A binder for this iron chaperone from Terrimonas ferruginea faces a chemically mixed site. Lysines and arginines share the surface with a few glutamates, aromatic rings and glycine-containing loops, so covering its nonpolar parts risks taking water away from charged groups without offering them a partner.

Target: MAFTSIDAYIASCAAEHKEGLEQMRQIIRKAAPGAEEVISYAMPTFRLNDRNLIHFAANKNHIGLYPGPGVIEEFAAETTAYNGSKGSIHFPYDKALPKTLITRMVKAGIRRNEERAAKRAKK

Starting antibody Fv: VH: QVQLQQSGAELMKPGASVKISCKATGYDFDDHDIAWVKQRPGHGLEWIGEIRLYSGKTNYNEKFKGKATFTADTSSNTAYMQLSSLTSEDSAVYYCARDEDEIFIMEYWGQGTTLTVSS VL: DIQMTQTTSSLSASLGDRVTISCRASQDVGFLLNWYQQKPDGTVKLLIYYTSALASGVPSRFSGSGSGTDYSLTISNLEQEDIATYFCQQNEGRRVTFGGGTKLEIK

This is the structural model for those sequences.
């Protein structure tokens, strides 16, 4: 099913997962106050400067956070406790979200996003 | 209208090297990654690796380290893959694709370059 | 690496048929599963991403489903232009990997 909003996406999720998903949304929203909430690639997405900034998703056993591979690499030493991929970090539903770590990752994504936007504007 | 245009087919002898090009148009070349994919009959598709054009960083599948080398020329919006020490196992079609770095979707592909390595 | 298996390497079907192509991952890929179409001339295009989302310009007769380790691509009302090889691809693991492909032919 294609969702048109993060609200609709979270409403469709299993009841026991909704609180964690909303917490993730709020952490990102607070860290990125200028970003627009959309659905992109079928996932909750925050956009900034006409580019996707970060995604998150309800996976079977975890919340997936997709901050981009540059951010994953930057935080590799600090995220060894979590499973992930070259583009994602997995947060199990049964553990509290590390708010400070996620905030720092979002802000790193913002810096990279703004650097790209500034480079494009100067051209 | 994103397009990736690859160089033409190559016929090479064992032990030689070859460089395949992938010219990008229709988007800001520096903002995306280029992935390279090998297709041999009977072996399906194999991801060779990628180059991040923003930073120049490369990431290779371990199987292809020492075989493949990625470079790019941002002034011509062209990515390159060099294959060294060619053997008959390198005979394949090679694709470049634009890889969306946040979720690794290969939405745009080049037309493919056929490499034949024979004595 | 996550191994992707398409156990059916070749499939024949009639025009108008409903066809299902299966893909199995060696471990949970968390819906990070894409489908590609490779036409006989070698051109490749994205059909489905994130298990079930249709790429731009893909006809609605294509659909994807699955979870965990088991995924499928369904083509309803098979048409002549659907002659192609279909590959699944995961991007949950450290490295991108593809299934071996399923060649679809019209009988």
């Amino acid at each position: 099913m294609a969702f048109t909003s993060i609200d609709a996406y979270i409403a469709s999720c299993a009841a026991e997962h909704k609180e964690g998903l909303e917490q993730m949304r709020q952490i990102i929203r607070k860290a990125a106050p200028g970003a627009e909430e959309v659905i992109s690639y079928a996932m909750p997405t925050f956009r900034l400067n006409d580019r996707n900034l970060i995604h998150f998703a309800a996976n079977k056993n975890h919340i997936g956070l997709y901050p981009g591979p540059g951010v994953i690499e930057e935080f590799a030493a600090e995220t060894t406790a979590y499973n992930g991929s070259k583009g994602s970090i997995h947060f199990p539903y049964d553990k509290a979200l590390p708010k400070t770590l996620i905030t720092r990752m979002v802000k790193a994504g913002i810096r990279r996003n703004e650097e790209r936007a500034a480079k494009r504007a100067k051209k | 209208q994103v397009q990736l245009q690859q160089s033409g087919a190559e016929l090479m002898k064992p032990g030689a090297s070859v460089k395949i090009s992938c010219k990008a148009t229709g988007y800001d070349f520096d903002d995306h990654d280029i992935a390279w994919v090998k297709q041999r009959p009977g072996h399906g598709l194999e991801w060779i690796g990628e180059i991040r054009l923003y930073s120049g960083k490369t990431n290779y599948n371990e199987k292809f380290k020492g075989k493949a080398t990625f470079t790019a020329d941002t002034s011509s919006n062209t990515a390159y893959m060099q294959l060294s020490s060619l053997t008959s196992e390198d005979s394949a079609v090679y694709y470049c694709a634009r890889d969306e770095d946040e979720i690794f979707i290969m939405e745009y592909w080049g037309q493919g370059t056929t490499l034949t390595v024979s004595s | 690496d996550i191994q992707m298996t398409q156990t059916t390497s070749s499939l024949s079907a009639s025009l108008g048929d409903r066809v299902t192509i299966s893909c199995r991952a060696s471990q949970d890929v968390g819906f990070l599963l894409n489908w590609y179409q490779q036409k006989p001339d070698g051109t490749v295009k994205l059909l489905i991403y994130y298990t079930s989302a249709l790429a731009s310009g893909v006809p609605s007769r294509f659909s994807g489903s699955g979870s965990g380790t088991d995924y499928s691509l369904t083509i309803s009302n098979l048409e002549q232009e659907d002659i192609a090889t279909y590959f699944c691809q995961q991007n949950e693991g450290r490295r991108v990997t593809f299934g071996g492909g399923t060649k679809l032919e019209i009988k």

Every structure and binding outcome here comes from computation, and none is measured. Numbering is sequential along each chain; antibody residues are marked heavy or light, and unmarked residues belong to the target. Each design is compared with the parent sequence, the best one so far.

## Design 1: heavy E100W

Heavy E100, in CDR-H3, rests against Y41. Tryptophan here is predicted to diminish binding sharply. No reliable pose emerges, so crowding by the large ring is only a guess.

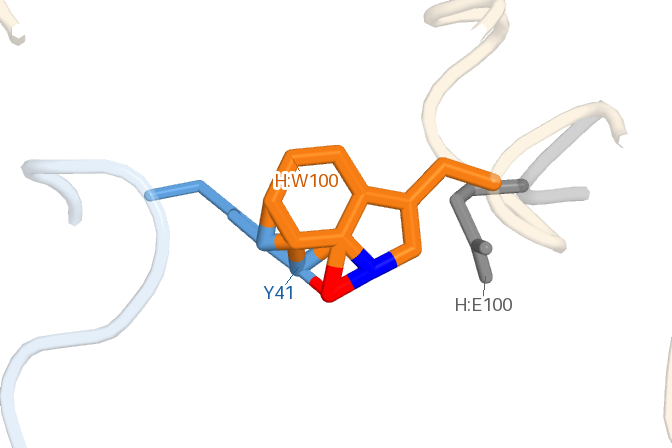
Heavy E100W beside Y41, with the old side chain gray, the new one orange and the target blue. These views use one predicted model apiece and draw its polar contacts as dashes; a bond that most other predictions lack is treated as absent in the text.

## Design 2: heavy E50K and E100S

Heavy E50 in CDR-H2 forms a salt bridge with K86, while heavy E100 contacts Y41. Together, the substitutions are predicted to destabilize the complex. The lysine finds no steady partner, the serine only grazes Y41, and heavy D99 also loses its bridge to K86. Charge repulsion and reduced packing could both contribute.

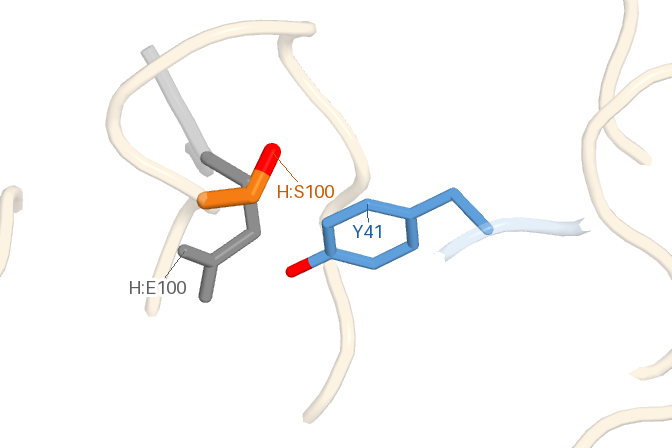
Heavy E100S with Y41.

## Design 3: heavy Y54N and K57T

In CDR-H2, heavy Y54 lies against E115 and R116, and heavy K57 pairs with E73. Shortening both is predicted to diminish binding greatly. The antibody cannot be placed with confidence, perhaps because the loop gives up a ring and a charge at once.

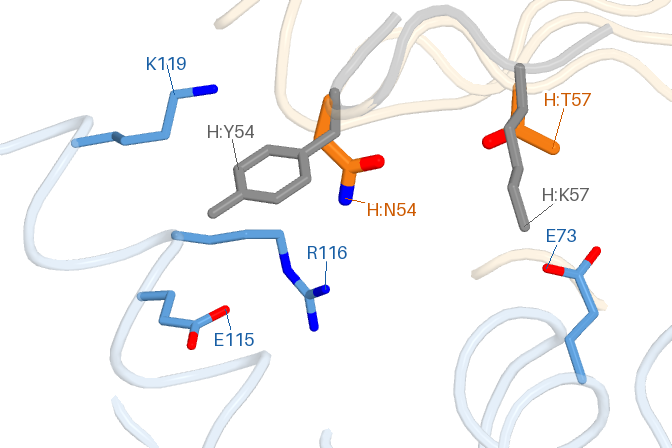
Heavy Y54N and K57T with E73, E115, R116 and K119.

## Design 4: heavy R52M and light D28S

Heavy R52 in CDR-H2 bridges to E73, whereas light D28 in CDR-L1 merely brushes K60 and N61. This pair is predicted to destabilize the complex severely. Neither new residue holds a contact. Methionine cannot replace arginine's charge, which seems the likelier cause, although the substitutions are not tested separately.

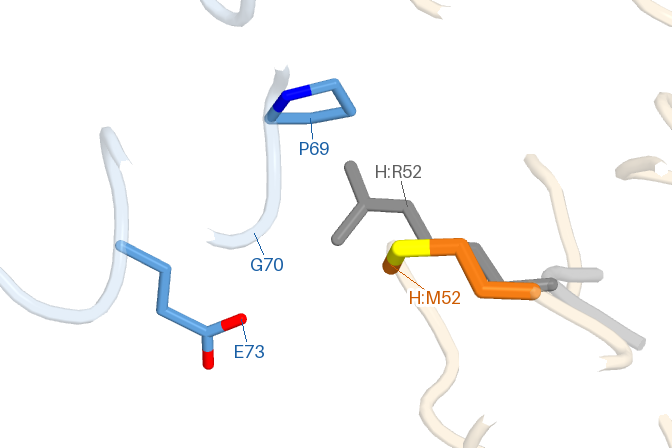
Heavy R52M with P69, G70 and E73.

## Design 5: heavy D30Q and F104K

Heavy D30 in CDR-H1 pairs with K119 and K123, and heavy F104 in CDR-H3 covers K86 and G87. The substitutions are predicted to diminish binding. Both positions disengage, and K86 loses its bridges to heavy E50 and D99. Neutralizing an acid and adding a lysine may each suit these basic patches poorly.

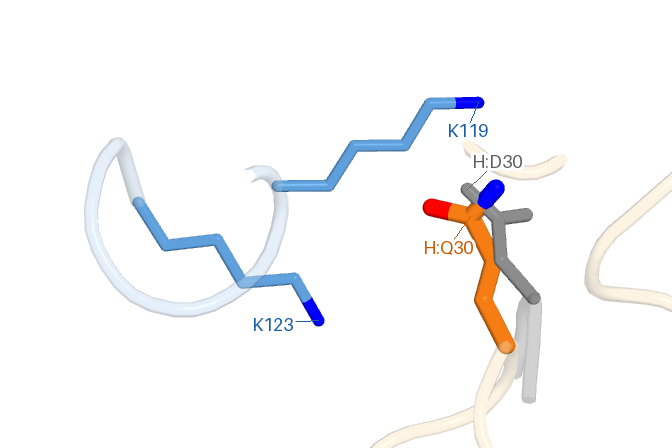
Heavy D30Q with K119 and K123.

## Design 6: heavy E102F

Heavy E102 in CDR-H3 touches H55 and hydrogen-bonds to it. Phenylalanine is predicted to boost binding, and it enters the parent sequence. The ring keeps the H55 contact and also reaches L53, P67 and G68. Burying this largely nonpolar patch probably outweighs the lost hydrogen bond.

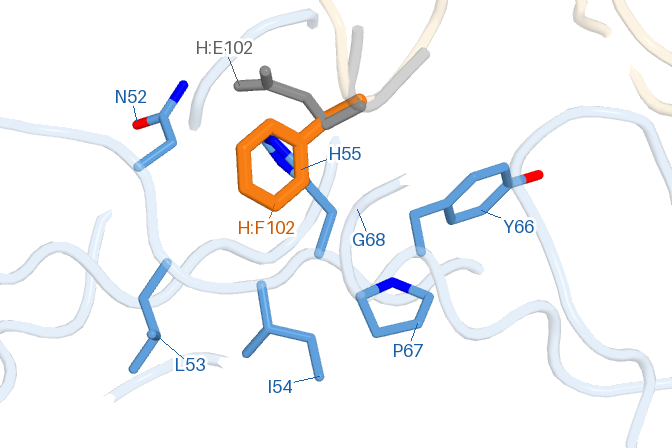
Heavy E102F among L53, H55, P67 and G68.

## Design 7: heavy Y54K and light E92F

Heavy Y54 now leans on R116 and K119; light E92, in CDR-L3, touches S85 and hydrogen-bonds to H90. Changing both is predicted to destabilize the complex greatly. The lysine makes no lasting contact, and the phenylalanine meets H62 instead. Salt bridges to R116 and R120 disappear too, suggesting that added positive charge disturbs the fit against that helix, though either substitution could be responsible.

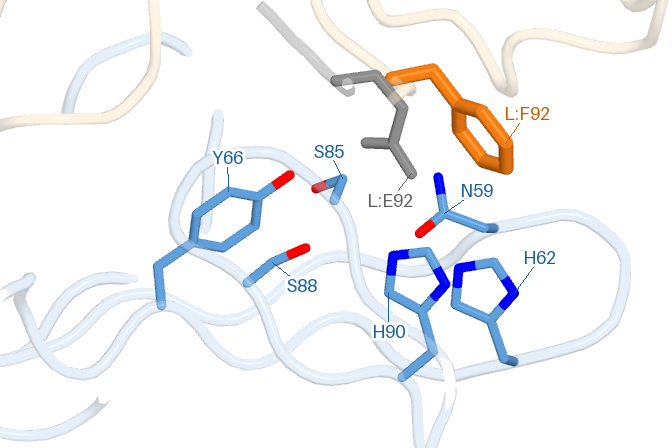
Light E92F with H62, S85 and H90.

## Design 8: heavy D31Y

Heavy D31 in CDR-H1 bridges R51 and R120. A tyrosine in its place is predicted to diminish binding. The ring settles against R116, while heavy D28 switches from R51 to R120. The new packing apparently cannot repay the loss of an acid between arginines.

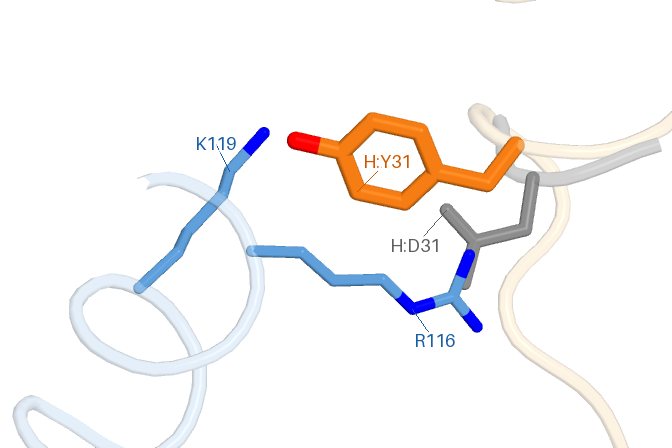
Heavy D31Y with R116 and K119, the old binder overlaid on the new pose.

## Design 9: heavy D101T

Heavy D101 in CDR-H3 contacts P69 and pairs with R116. Predicted binding is essentially unchanged with threonine, and the parent sequence keeps aspartate. The P69 contact survives without the salt bridge, so that bridge seems to add little net stability.

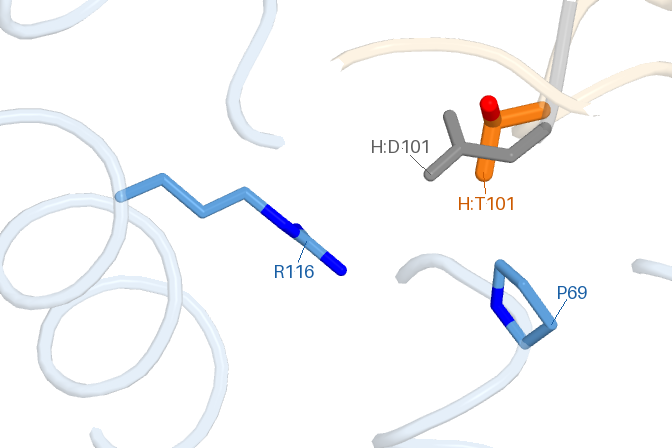
Heavy D101T with P69 and R116.

## Design 10: heavy I103G and F104D

In CDR-H3, heavy I103 nestles among Y41, M43, H55 and Y66, and heavy F104 lies over K86 and G87. Replacing them is predicted to diminish binding steeply. Glycine only skims K86, while aspartate forms a salt bridge with it. That charge pair is probably poor compensation for so much lost hydrophobic packing.

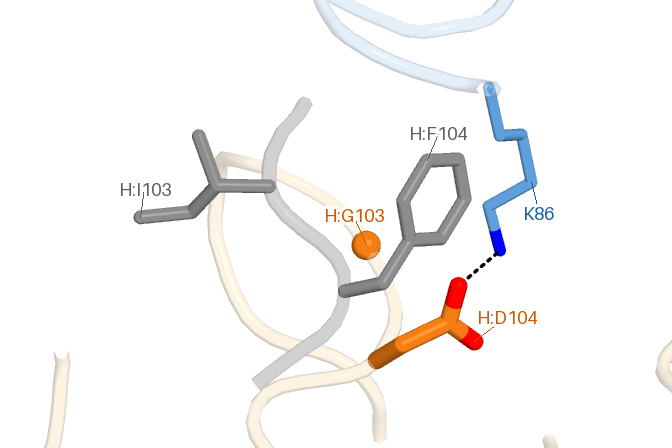
Heavy I103G and F104D with K86, the old binder overlaid on the new pose.

## Design 11: heavy D31Y and light E92N

Heavy D31 pairs with R51 and R120, and light E92 engages S85 and H90. The combination is predicted to destabilize the complex. Tyrosine again meets R116, asparagine hardly reaches G84, S85 and H90, and heavy R52 and K57 lose their bridges to E73. Heavy D31Y is unfavorable alone, so the asparagine's share is unclear.

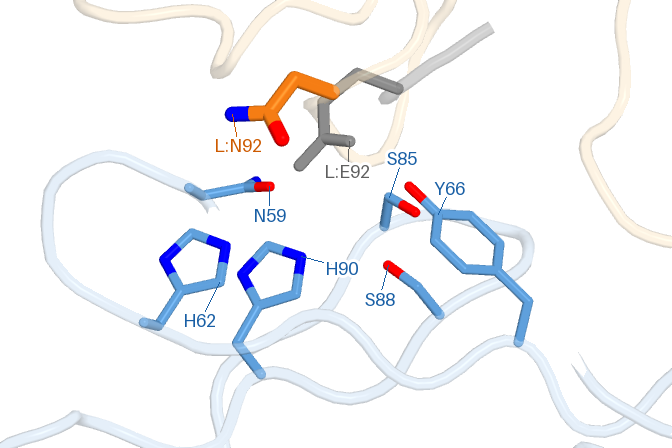
Light E92N with S85, S88 and H90.

## Design 12: heavy K57Y and light Y49I

Heavy K57 lies against E73 in a salt bridge, and the framework residue light Y49 contacts Y41. These substitutions are predicted to destabilize the complex severely. With no dependable pose to inspect, the lost charge pair and the lost aromatic contact both remain possible causes.

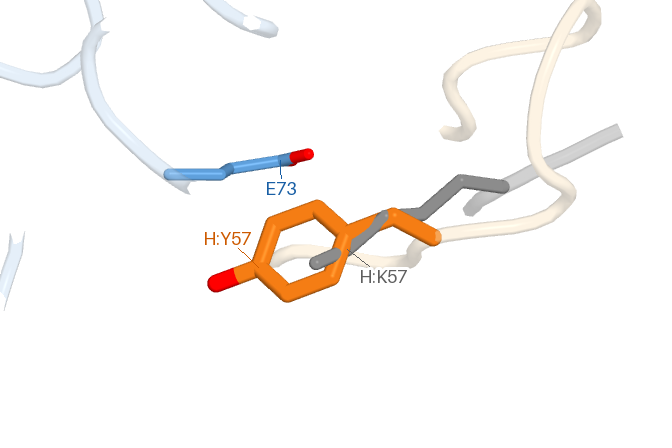
Heavy K57Y with E73.

## Design 13: light E92Y and R94K

In CDR-L3, light E92 contacts S85 and H90, while light R94 scarcely reaches K86. The pair is predicted to stabilize the complex, and both substitutions are carried forward. Tyrosine lies against S85 and H90 and hydrogen-bonds to the G84 backbone, and both new residues bond to K86 through their own backbones. The tyrosine hydroxyl may anchor the ring in a way phenylalanine cannot, but different accompanying substitutions cloud that comparison.

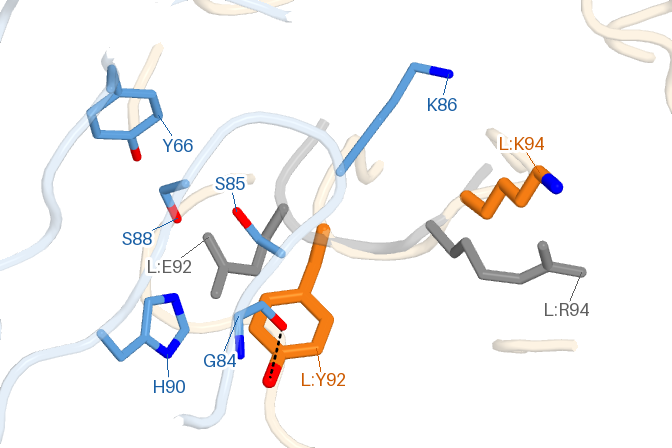
Light E92Y and R94K with G84, S85, K86 and H90.

## Design 14: light G30D and K94L

Light G30 in CDR-L1 and light K94 make backbone hydrogen bonds to N59 and K86, respectively. Their replacements are predicted to boost binding, and both join the parent sequence. Aspartate touches N59 and hydrogen-bonds to N59 and H62. Leucine retains the backbone bond and adds packing against K86, plausibly along its hydrocarbon stem. Either gain could explain the result.

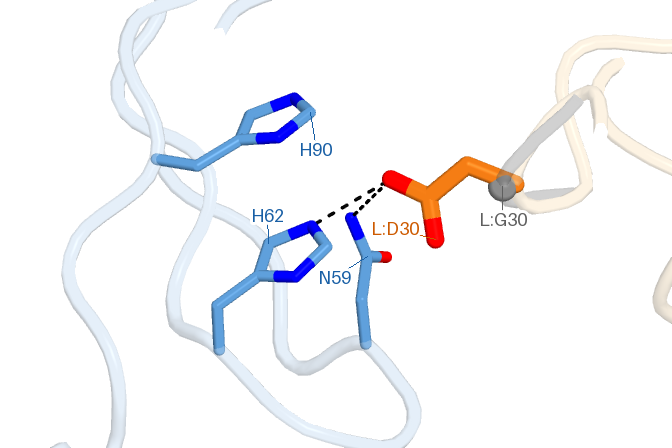
Light G30D with N59, H62 and H90.

## Design 15: light L32H

Light L32 in CDR-L1 has only glancing contact with Y66 and S85. Histidine is predicted to diminish binding. It hydrogen-bonds to N59, but light D30 loses its own bond there, and heavy F102 slips off L53. The histidine may compete for an occupied partner and shift the wider interface.

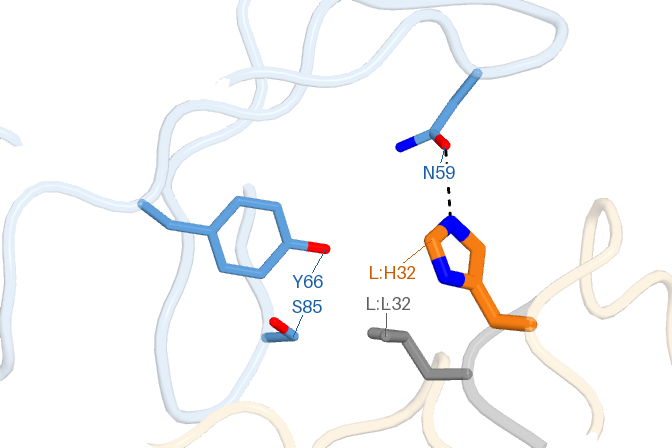
Light L32H with N59, Y66 and S85.

## The resulting antibody

Design 14 is the best overall. It carries heavy E102F and light G30D, E92Y and R94L, which together are predicted to boost binding greatly over the start, with a confidently modelled interface.

Final sequence: VH: QVQLQQSGAELMKPGASVKISCKATGYDFDDHDIAWVKQRPGHGLEWIGEIRLYSGKTNYNEKFKGKATFTADTSSNTAYMQLSSLTSEDSAVYYCARDEDFIFIMEYWGQGTTLTVSS VL: DIQMTQTTSSLSASLGDRVTISCRASQDVDFLLNWYQQKPDGTVKLLIYYTSALASGVPSRFSGSGSGTDYSLTISNLEQEDIATYFCQQNYGLRVTFGGGTKLEIK

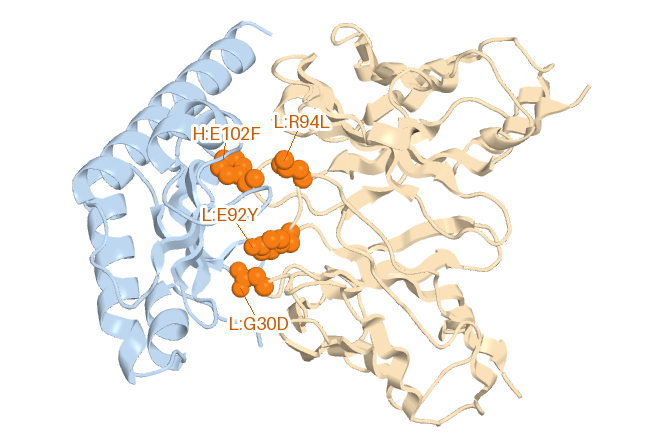
The final complex, with the target pale blue, the binder pale orange and side chains that differ from the start as orange spheres.

## What the target wants

The predictions favor a hydrophobic stretch in CDR-H3: phenylalanine at heavy 102 against L53, H55, P67 and G68, isoleucine at heavy 103 against Y41, M43 and Y66, and phenylalanine at heavy 104 over K86 and G87. Heavy E102F is the only gain traced to a single substitution.

Around this stretch, they favor matched charges: acids at heavy 30 and 31 for K119, K123, R51 and R120, an acid at heavy 50 for K86, and bases at heavy 52 and 57 for E73. Tyrosines at heavy 54 and light 49 appear worth keeping. The preferred light chain also offers aspartate at 30 to N59 and H62, tyrosine at 92 to S85 and H90, and leucine at 94 to K86. Most of these preferences rest on paired substitutions. Heavy 101 is more permissive and accepts threonine.

The predictions argue against tryptophan at heavy 100, tyrosine at heavy 31, histidine at light 32, new heavy-chain lysines facing K86 or the basic helix around R116, and trading CDR-H3 packing for a salt bridge.